# Fitting an antibody to a loop-rich face of a HAD-IIIA hydrolase

This site poses a mixed chemical problem: aromatic rings and valines that can be buried lie among charged side chains and backbone groups that need water or a polar partner. It belongs to a HAD-IIIA family hydrolase from Bradyrhizobium, possibly just one domain of it, and the binder is an antibody Fv. All structures and binding changes here come from computation, not experiment.

Target: MKPVVFFDRDGVLNEDHGYLFEPGKLQWIEGAREAVKTVNDAGYLAFVVTNQSGVARGFYAEPDVEVLHRGMSDELAKVGARIDAFEYCPHHPNAVVAQYRVACVCRKPGPGMLRMLLGRMPSMSREAF

Starting Fv: VH: EVQLQESGPSLVKPSQTLSLTCSVTGDSITRGAWSWIRKFPGNKLEYMGYISYKGDTNYHPSLKSRISITRDTSKNQYYLQLNSVTTEDTATYYCAREPPEYWGQGTSVTVSS VL: DIVLTQSPATLSVTPGDSVSLSCRASQSVSKNLHWYQQKSHESPRLLIKYATTLVSGIPSRFSGSGSGTDFTLSINSVETEDFGMYFCQQDYSDTDTFGGGTKLEIK

A model of the two together, with the target as the first chain:
């Protein structure tokens, strides 16, 4: 059973500049990539969970989030680090884009993204930090 | 780099419909969200609304009964229609990409008999 | 609507002075507060996003501070090209709004 670390994205791994979706505008927080590497080397799985209300507001699409996350993985690989999975919530009850106008349990602080990630790992340790 | 350019009439009569075009180059309007913002005489700015990459719209509540923002993705253009204008709609109209980092040059519109 | 109140309405200064411009929100906007400069016959230019983040290419004499309801734009050692209008804008609520602006003018 592997222990897990959950990272928030904006304001934890990258600078929170609001509605970030363009890979060229990504700025890593100092030491964040090394922290992910440390987690990897300690034998922990590293997961990212993030709310992406910009999708709900129609500022960018889900593919834009996925492109950014692939770019983040590529940057981490340059220092020998990895994120084992990304989950994001694109929903908001007041969404401009009708498809995302729901009160979803996946939106933090709700547990939905954590449940989805833990469900993909049937032996998940309670010691995940 | 994204560039935006407004075009349309500079003079509109009261009770008519104001129609403006924003022509976008350097990016596709099927990415991001695209807004209209106006500046009144006296330097007051008003956010009018935007159209999303999917064509969904969000309008300022005070304008909802009169405003329409539409697009033509094949021309990479989006449009403002403001119905039943009055002299109080006299302003410089800007198009912008959300969040508003990229702005057009603005077009001055006067509503007058 | 969230009302943004900017003060003072006009600020007259000599080049080299340091100044602070205030923006107060009628309710919390967290850090979703942005600052724009607009010179005569130009489009607004984004200076500061997310209350404190300096936009690439903006001189370091500009800085932003605050969160919640009270925000400040500071200009350390005003230069002649800095004169013009300054607006705050919030995008926290479903309806974006602008402040009424502060005119920075030469004394």
């Amino acid at each position: 059973m592997k222990p897990v670390v959950f990272f928030d994205r904006d304001g934890v791994l990258n600078e929170d500049h609001g509605y970030l979706f363009e890979p060229g505008k990504l700025q890593w927080i100092e030491g964040a990539r090394e922290a992910v590497k440390t987690v990897n080397d300690a034998g922990y799985l590293a997961f990212v969970v993030t709310n992406q209300s910009g999708v709900a507001r129609g500022f960018y699409a889900e593919p834009d989030v996925e492109v950014l996350h692939r770019g983040m993985s590529d940057e981490l690989a340059k220092v020998g680090a990895r994120i084992d999975a990304f989950e994001y919530c694109p929903h908001h009850p007041n969404a401009v884009v009708a498809q995302y106008r729901v009160a979803c349990v996946c939106r933090k602080p709700g547990p939905g993204m954590l449940r989805m990630l833990l469900g993909r790992m049937p032996s998940m340790s309670r010691e995940a930090f | 780099e994204v560039q935006l350019q407004e075009s349309g009439p500079s003079l509109v009569k009261p009770s008519q419909t104001l129609s403006l075009t924003c022509s976008v180059t350097g990016d596709s309007i099927t990415r991001g969200a695209w807004s209209w913002i106006r500046k009144f005489p006296g330097n007051k700015l008003e956010y009018m609304g935007y159209i999303s990459y999917k064509g969904d719209t969000n309008y300022h509540p005070s304008l909802k009964s009169r405003i329409s923002i539409t697009r033509d993705t094949s021309k990479n253009q989006y449009y403002l229609q403001l119905n039943s204008v009055t002299t109080e709609d006299t302003a410089t109209y800007y198009c912008a990409r959300e969040p508003p980092e990229y702005w057009g040059q603005g077009t001055s519109v006067t509503v007058s008999s | 609507d969230i009302v943004l109140t900017q003060s003072p309405a006009t600020l007259s200064v000599t080049p080299g002075d340091s100044v602070s411009l205030s923006c107060r929100a009628s309710q919390s906007v967290s850090k979703n507060l942005h600052w724009y400069q607009q010179k005569s016959h130009e489009s607004p230019r984004l200076l500061i996003k997310y209350a404190t983040t300096l936009v690439s290419g903006i001189p370091s004499r500009f800085s932003g501070s605050g969160s919640g309801t009270d925000f400040t734009l500071s200009i350390n050692s005003v230069e002649t090209e800095d004169f013009g209008m300054y607006f705050c804008q919030q995008d926290y609520s479903d309806t974006d709004t602008f402040g009424g602006g502060t005119k920075l003018e030469i004394k």

Numbering is sequential along each chain. Antibody residues are marked heavy or light, and the parent is the best design so far.

## 1. Light S93W

Light S93, in CDR-L3, only grazes target R57. With tryptophan there, predicted affinity increases, and the mutant becomes the parent.

The indole lies against target S53, R57, H92 and N94, while light K49 loses contact with target H17. The extra packing may help, though that need not make tryptophan the only solution.

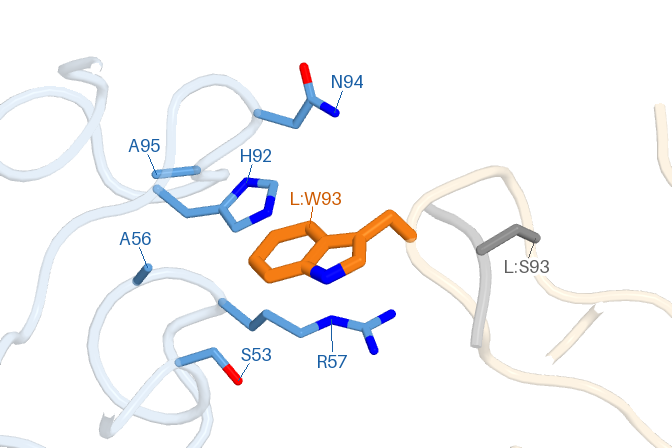
Light S93W near target S53, R57, H92 and N94, with the old side chain gray, the new one orange and target residues blue. These views use one predicted model apiece and draw its polar contacts as dashes; the discussion ignores those that don't recur across predictions.

## 2. Heavy G32A, heavy E101D, light W93E

Heavy G32 brushes target G58 and F59, heavy E101 barely reaches target K25, and light W93 has the packing just described. The mutant scores below the parent and is dropped.

It yields no reliable pose, so there are no new contacts to interpret, and no single substitution can be blamed.

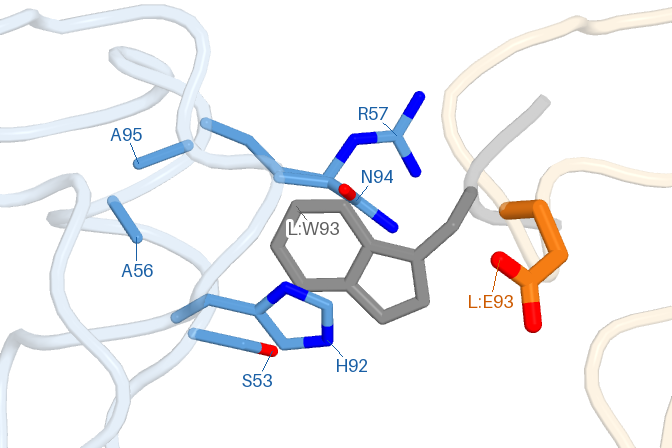
Light W93E beside target S53, R57, H92 and N94.

## 3. Heavy E98F, light K49N, light T53F

Heavy E98, in CDR-H3, rests on target F59. Framework residue light K49 skims target H17, which light T53 in CDR-L2 also contacts. Computed binding goes up, and all three substitutions carry forward.

Heavy F98 keeps the F59 contact, light N49 hydrogen-bonds to the H17 backbone, and light F53 sits against H17. Light Y50 leaves target Y19 and hydrogen-bonds to target D16. A phenyl ring plausibly suits F59 better than a carboxylate does, but the credit cannot be divided.

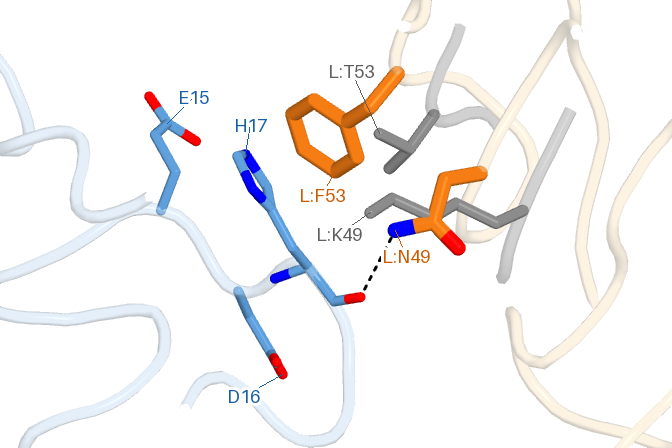
Light T53F and K49N beside target E15, D16 and H17.

## 4. Heavy Y50E

Heavy Y50, in CDR-H2, hydrogen-bonds to the backbone of target R57 and leans on target F59. The glutamate mutant is expected to be a much weaker binder and is discarded.

Heavy E50 forms a salt bridge with R57 and touches target V96, but loses both of the tyrosine's interactions. Salt bridges from heavy R97 to target E22 and heavy E101 to target K25 also disappear. The new ion pair probably cannot repay the lost ring and the cost of desolvating a charge.

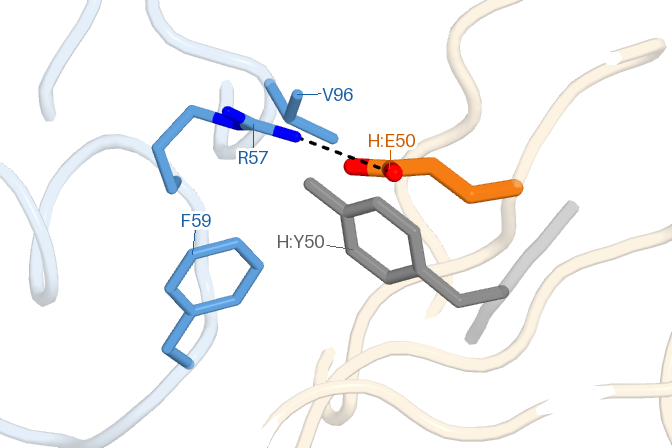
Heavy Y50E with target R57, F59 and V96.

## 5. Heavy N58L

Heavy N58, in CDR-H2, touches target V96. Leucine leaves predicted affinity about level, so the parent stays.

It meets the same valine, and extra hydrophobicity apparently buys little here.

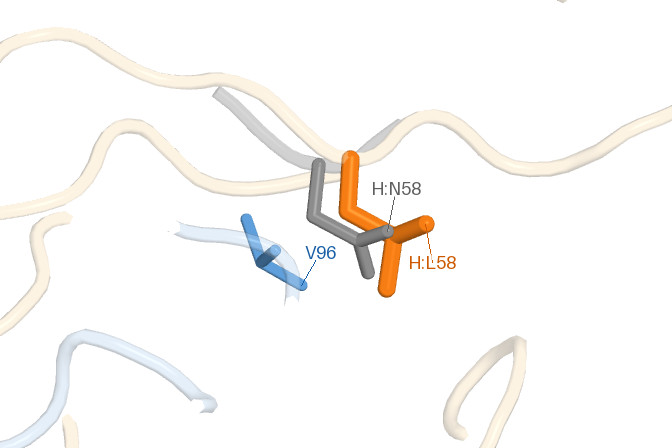
Heavy N58L next to target V96.

## 6. Heavy Y53R

Heavy Y53, also in CDR-H2, lies across target G58, Y60 and A61. Arginine is predicted to impair binding and is not kept.

It retains those neighbors and makes a backbone-to-backbone hydrogen bond with G58. However, heavy D56 loses target V97, heavy R97 loses target E22, and light Y50 loses its bond to target D16. This uncharged patch likely suits a ring better than a flexible cation.

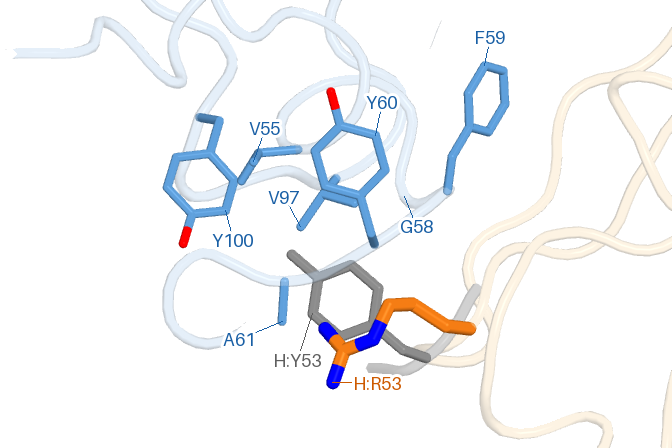
Heavy Y53R among target G58, Y60, A61 and V97.

## 7. Light W93D

Light W93 covers target S53, R57, H92 and N94. With aspartate, computed binding hardly moves, and the parent is retained.

That packing vanishes, but light D93 makes a backbone hydrogen bond to R57. Heavy Y53 and D56 also gain bonds to the backbones of target V55 and A98, respectively, which may compensate.

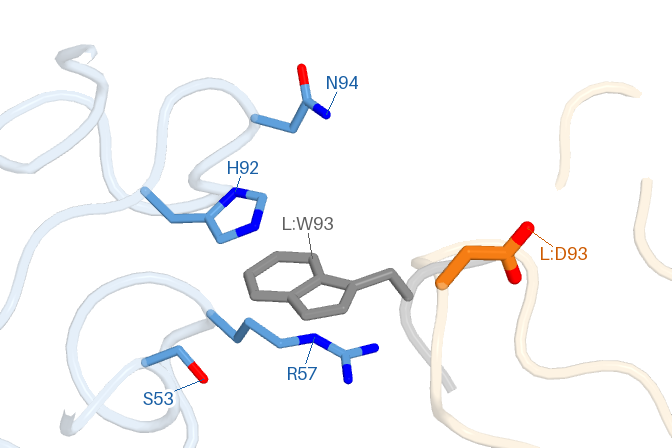
Light W93D near target S53, R57, H92 and N94.

## 8. Light W93Y

The same tryptophan, with the same neighbors, now becomes tyrosine. This mutant scores roughly even with the parent, which stays.

Like aspartate, tyrosine trades the packing for a backbone hydrogen bond to target R57. Such different residues performing alike suggests that the position has more than one workable arrangement.

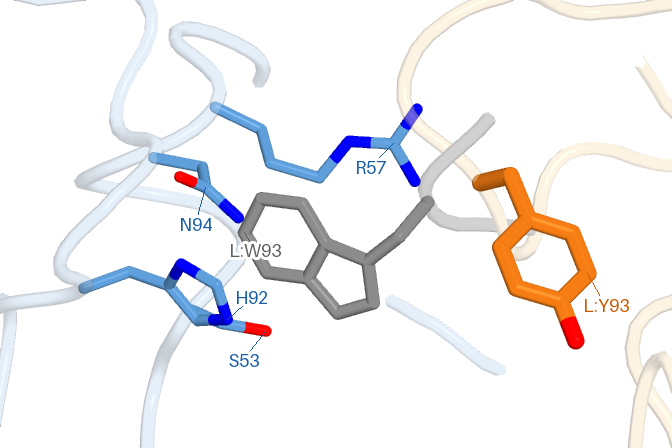
Light W93Y near target S53, R57, H92 and N94.

## 9. Light D91E

Light D91, in CDR-L3, makes a backbone hydrogen bond to target R57. Lengthening it leaves predicted affinity essentially unchanged, and the substitution is set aside.

Light E91 keeps that bond, adds a salt bridge to R57, and both touches and hydrogen-bonds to target Y19. Meanwhile, the heavy R97 bridge to target E22 and the light Y50 bond to target D16 break. Gains and losses may simply cancel.

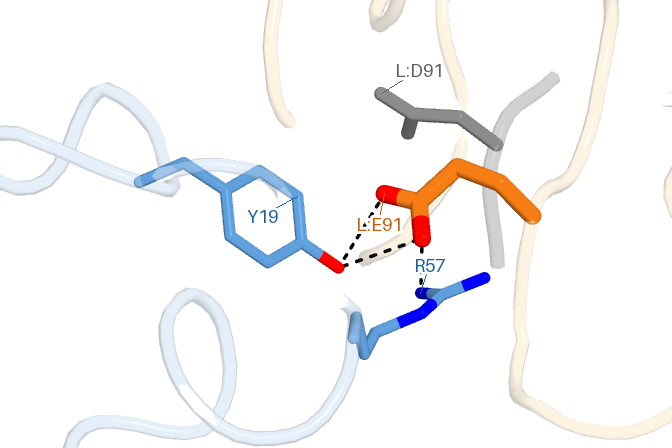
Light D91E with target Y19 and R57.

## 10. Heavy G32V

Heavy G32, in CDR-H1, makes only glancing contact with target G58 and F59. Valine is predicted to improve binding, giving a new parent.

Heavy V32 reaches target F21, heavy Y53 bonds to the target V55 backbone, and heavy Y53 and K54 meet target V97. Burying nonpolar surface against F21 is a likely reason for the gain, which comes despite losing the heavy R97 bridge to target E22.

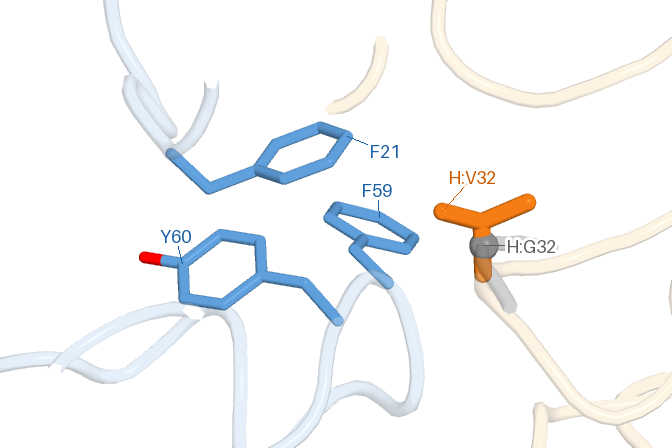
Heavy G32V beside target F21, F59 and Y60.

## 11. Heavy K54N, heavy N58L, light V29I

Heavy K54, in CDR-H2, rests on target V97 and hydrogen-bonds to target Q99. Heavy N58 touches target V96, and light V29 has no persistent target contact. Computed binding holds steady, so none is adopted.

Heavy N54 loses Q99 and scarcely reaches V97, heavy L58 stays on V96, and light I29 still makes no stable contact.

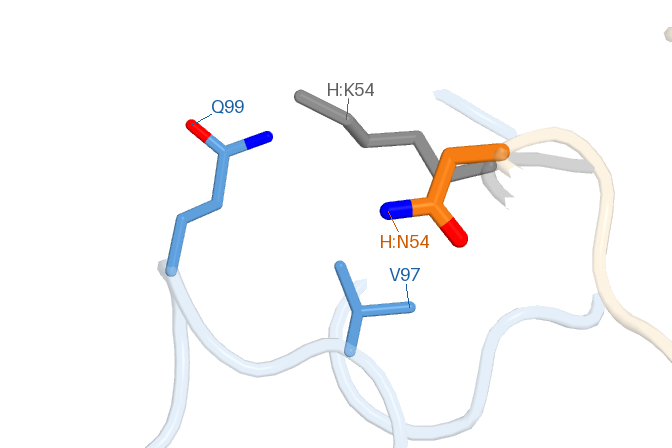
Heavy K54N near target V97 and Q99.

## 12. Heavy Y53F

Heavy Y53 now bonds to the target V55 backbone and contacts target G58, Y60, A61 and V97. Without its hydroxyl, the mutant is expected to bind about as well, and the parent stands.

Phenylalanine keeps the packing and loses the V55 bond, while backbone hydrogen bonds join it to G58 and heavy A33 to target F59. The ring seems to matter more than the hydroxyl.

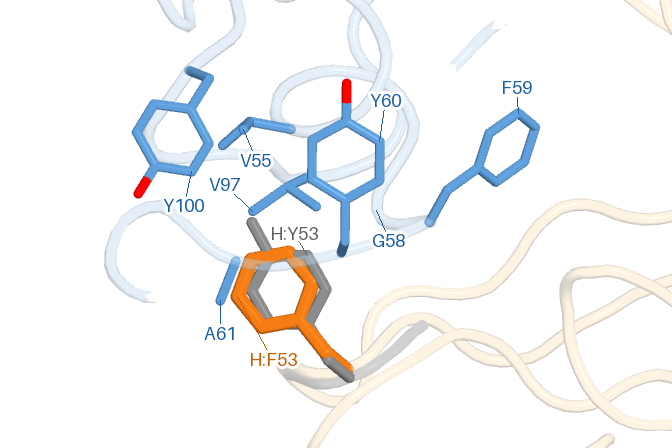
Heavy Y53F among target V55, G58, Y60, A61 and V97.

## 13. Heavy K54N

Here heavy K54, which contacts target V97 and Q99, is replaced alone. Predicted affinity shows no clear shift, and lysine remains.

Asparagine again only brushes V97, suggesting that the Q99 hydrogen bond contributes little.

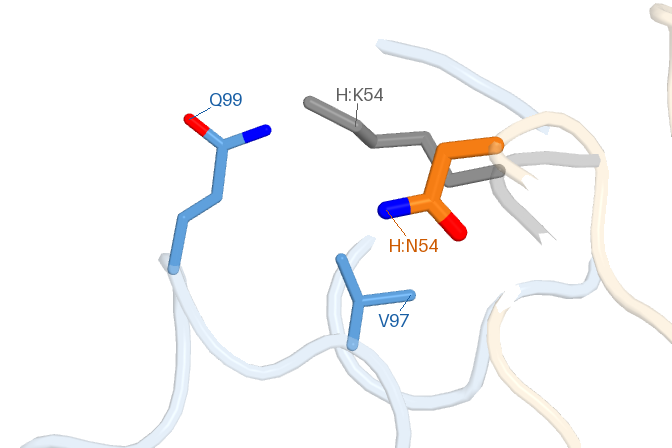
Heavy K54N alongside target V97 and Q99.

## 14. Heavy T30S, heavy N58L, light F53T

Heavy T30 has no lasting target contact, heavy N58 meets target V96, and light F53 spans target E15, D16 and H17. The mutant scores on a par with the parent and is not taken up.

Heavy S30 still makes no steady contact, and heavy L58 stays on V96. Light T53 touches and hydrogen-bonds to H17, while light Y50 loses its bond to D16 and light D96 its salt bridge to target R57. The ring at light 53 looks dispensable, at least in this combination.

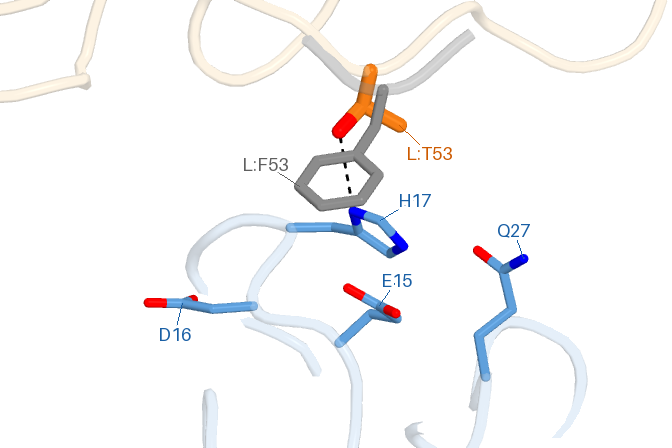
Light F53T beside target E15, D16 and H17.

## What this target wants

The best design is mutant 10, carrying heavy G32V and E98F with light K49N, T53F and S93W. It scores far above the starting Fv, and its modelled interface is confident.

Final Fv: VH: EVQLQESGPSLVKPSQTLSLTCSVTGDSITRVAWSWIRKFPGNKLEYMGYISYKGDTNYHPSLKSRISITRDTSKNQYYLQLNSVTTEDTATYYCARFPPEYWGQGTSVTVSS VL: DIVLTQSPATLSVTPGDSVSLSCRASQSVSKNLHWYQQKSHESPRLLINYATFLVSGIPSRFSGSGSGTDFTLSINSVETEDFGMYFCQQDYWDTDTFGGGTKLEIK

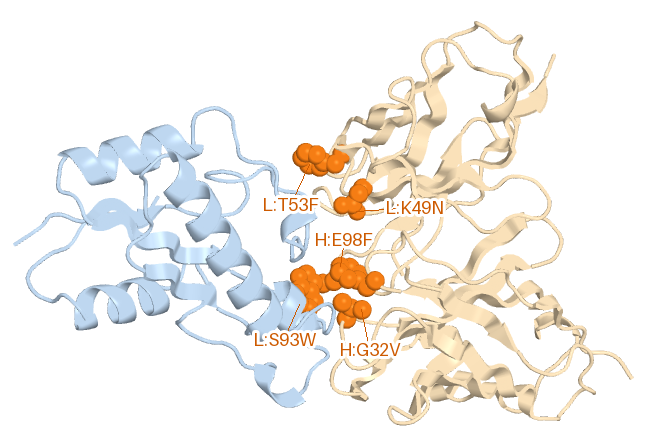
The final complex, with the target pale blue, the binder pale orange and side chains that differ from the start as orange spheres.

The predictions favor nonpolar cover for target Y19, F21 and F59, supplied by heavy V32, A33, F98 and P99. They also favor tyrosine at heavy 50, bonded to the target R57 backbone, and an aromatic at heavy 53 over target G58, Y60 and A61.

Polar partners complete the modelled interface. Light N49 and Y50 hydrogen-bond to target H17 and D16, while light D96, heavy R31 and heavy E101 pair with target R57, D64 and K25, respectively. Light 93 accepts tryptophan, tyrosine or aspartate, with tryptophan preferred to serine, and heavy 54, heavy 58 and light 91 tolerate the alternatives tried.

Avoid exchanging the rings at heavy 50 and 53 for charges, and do not count on an added salt bridge to target R57: neither mutant that gains one through a new glutamate improves predicted binding.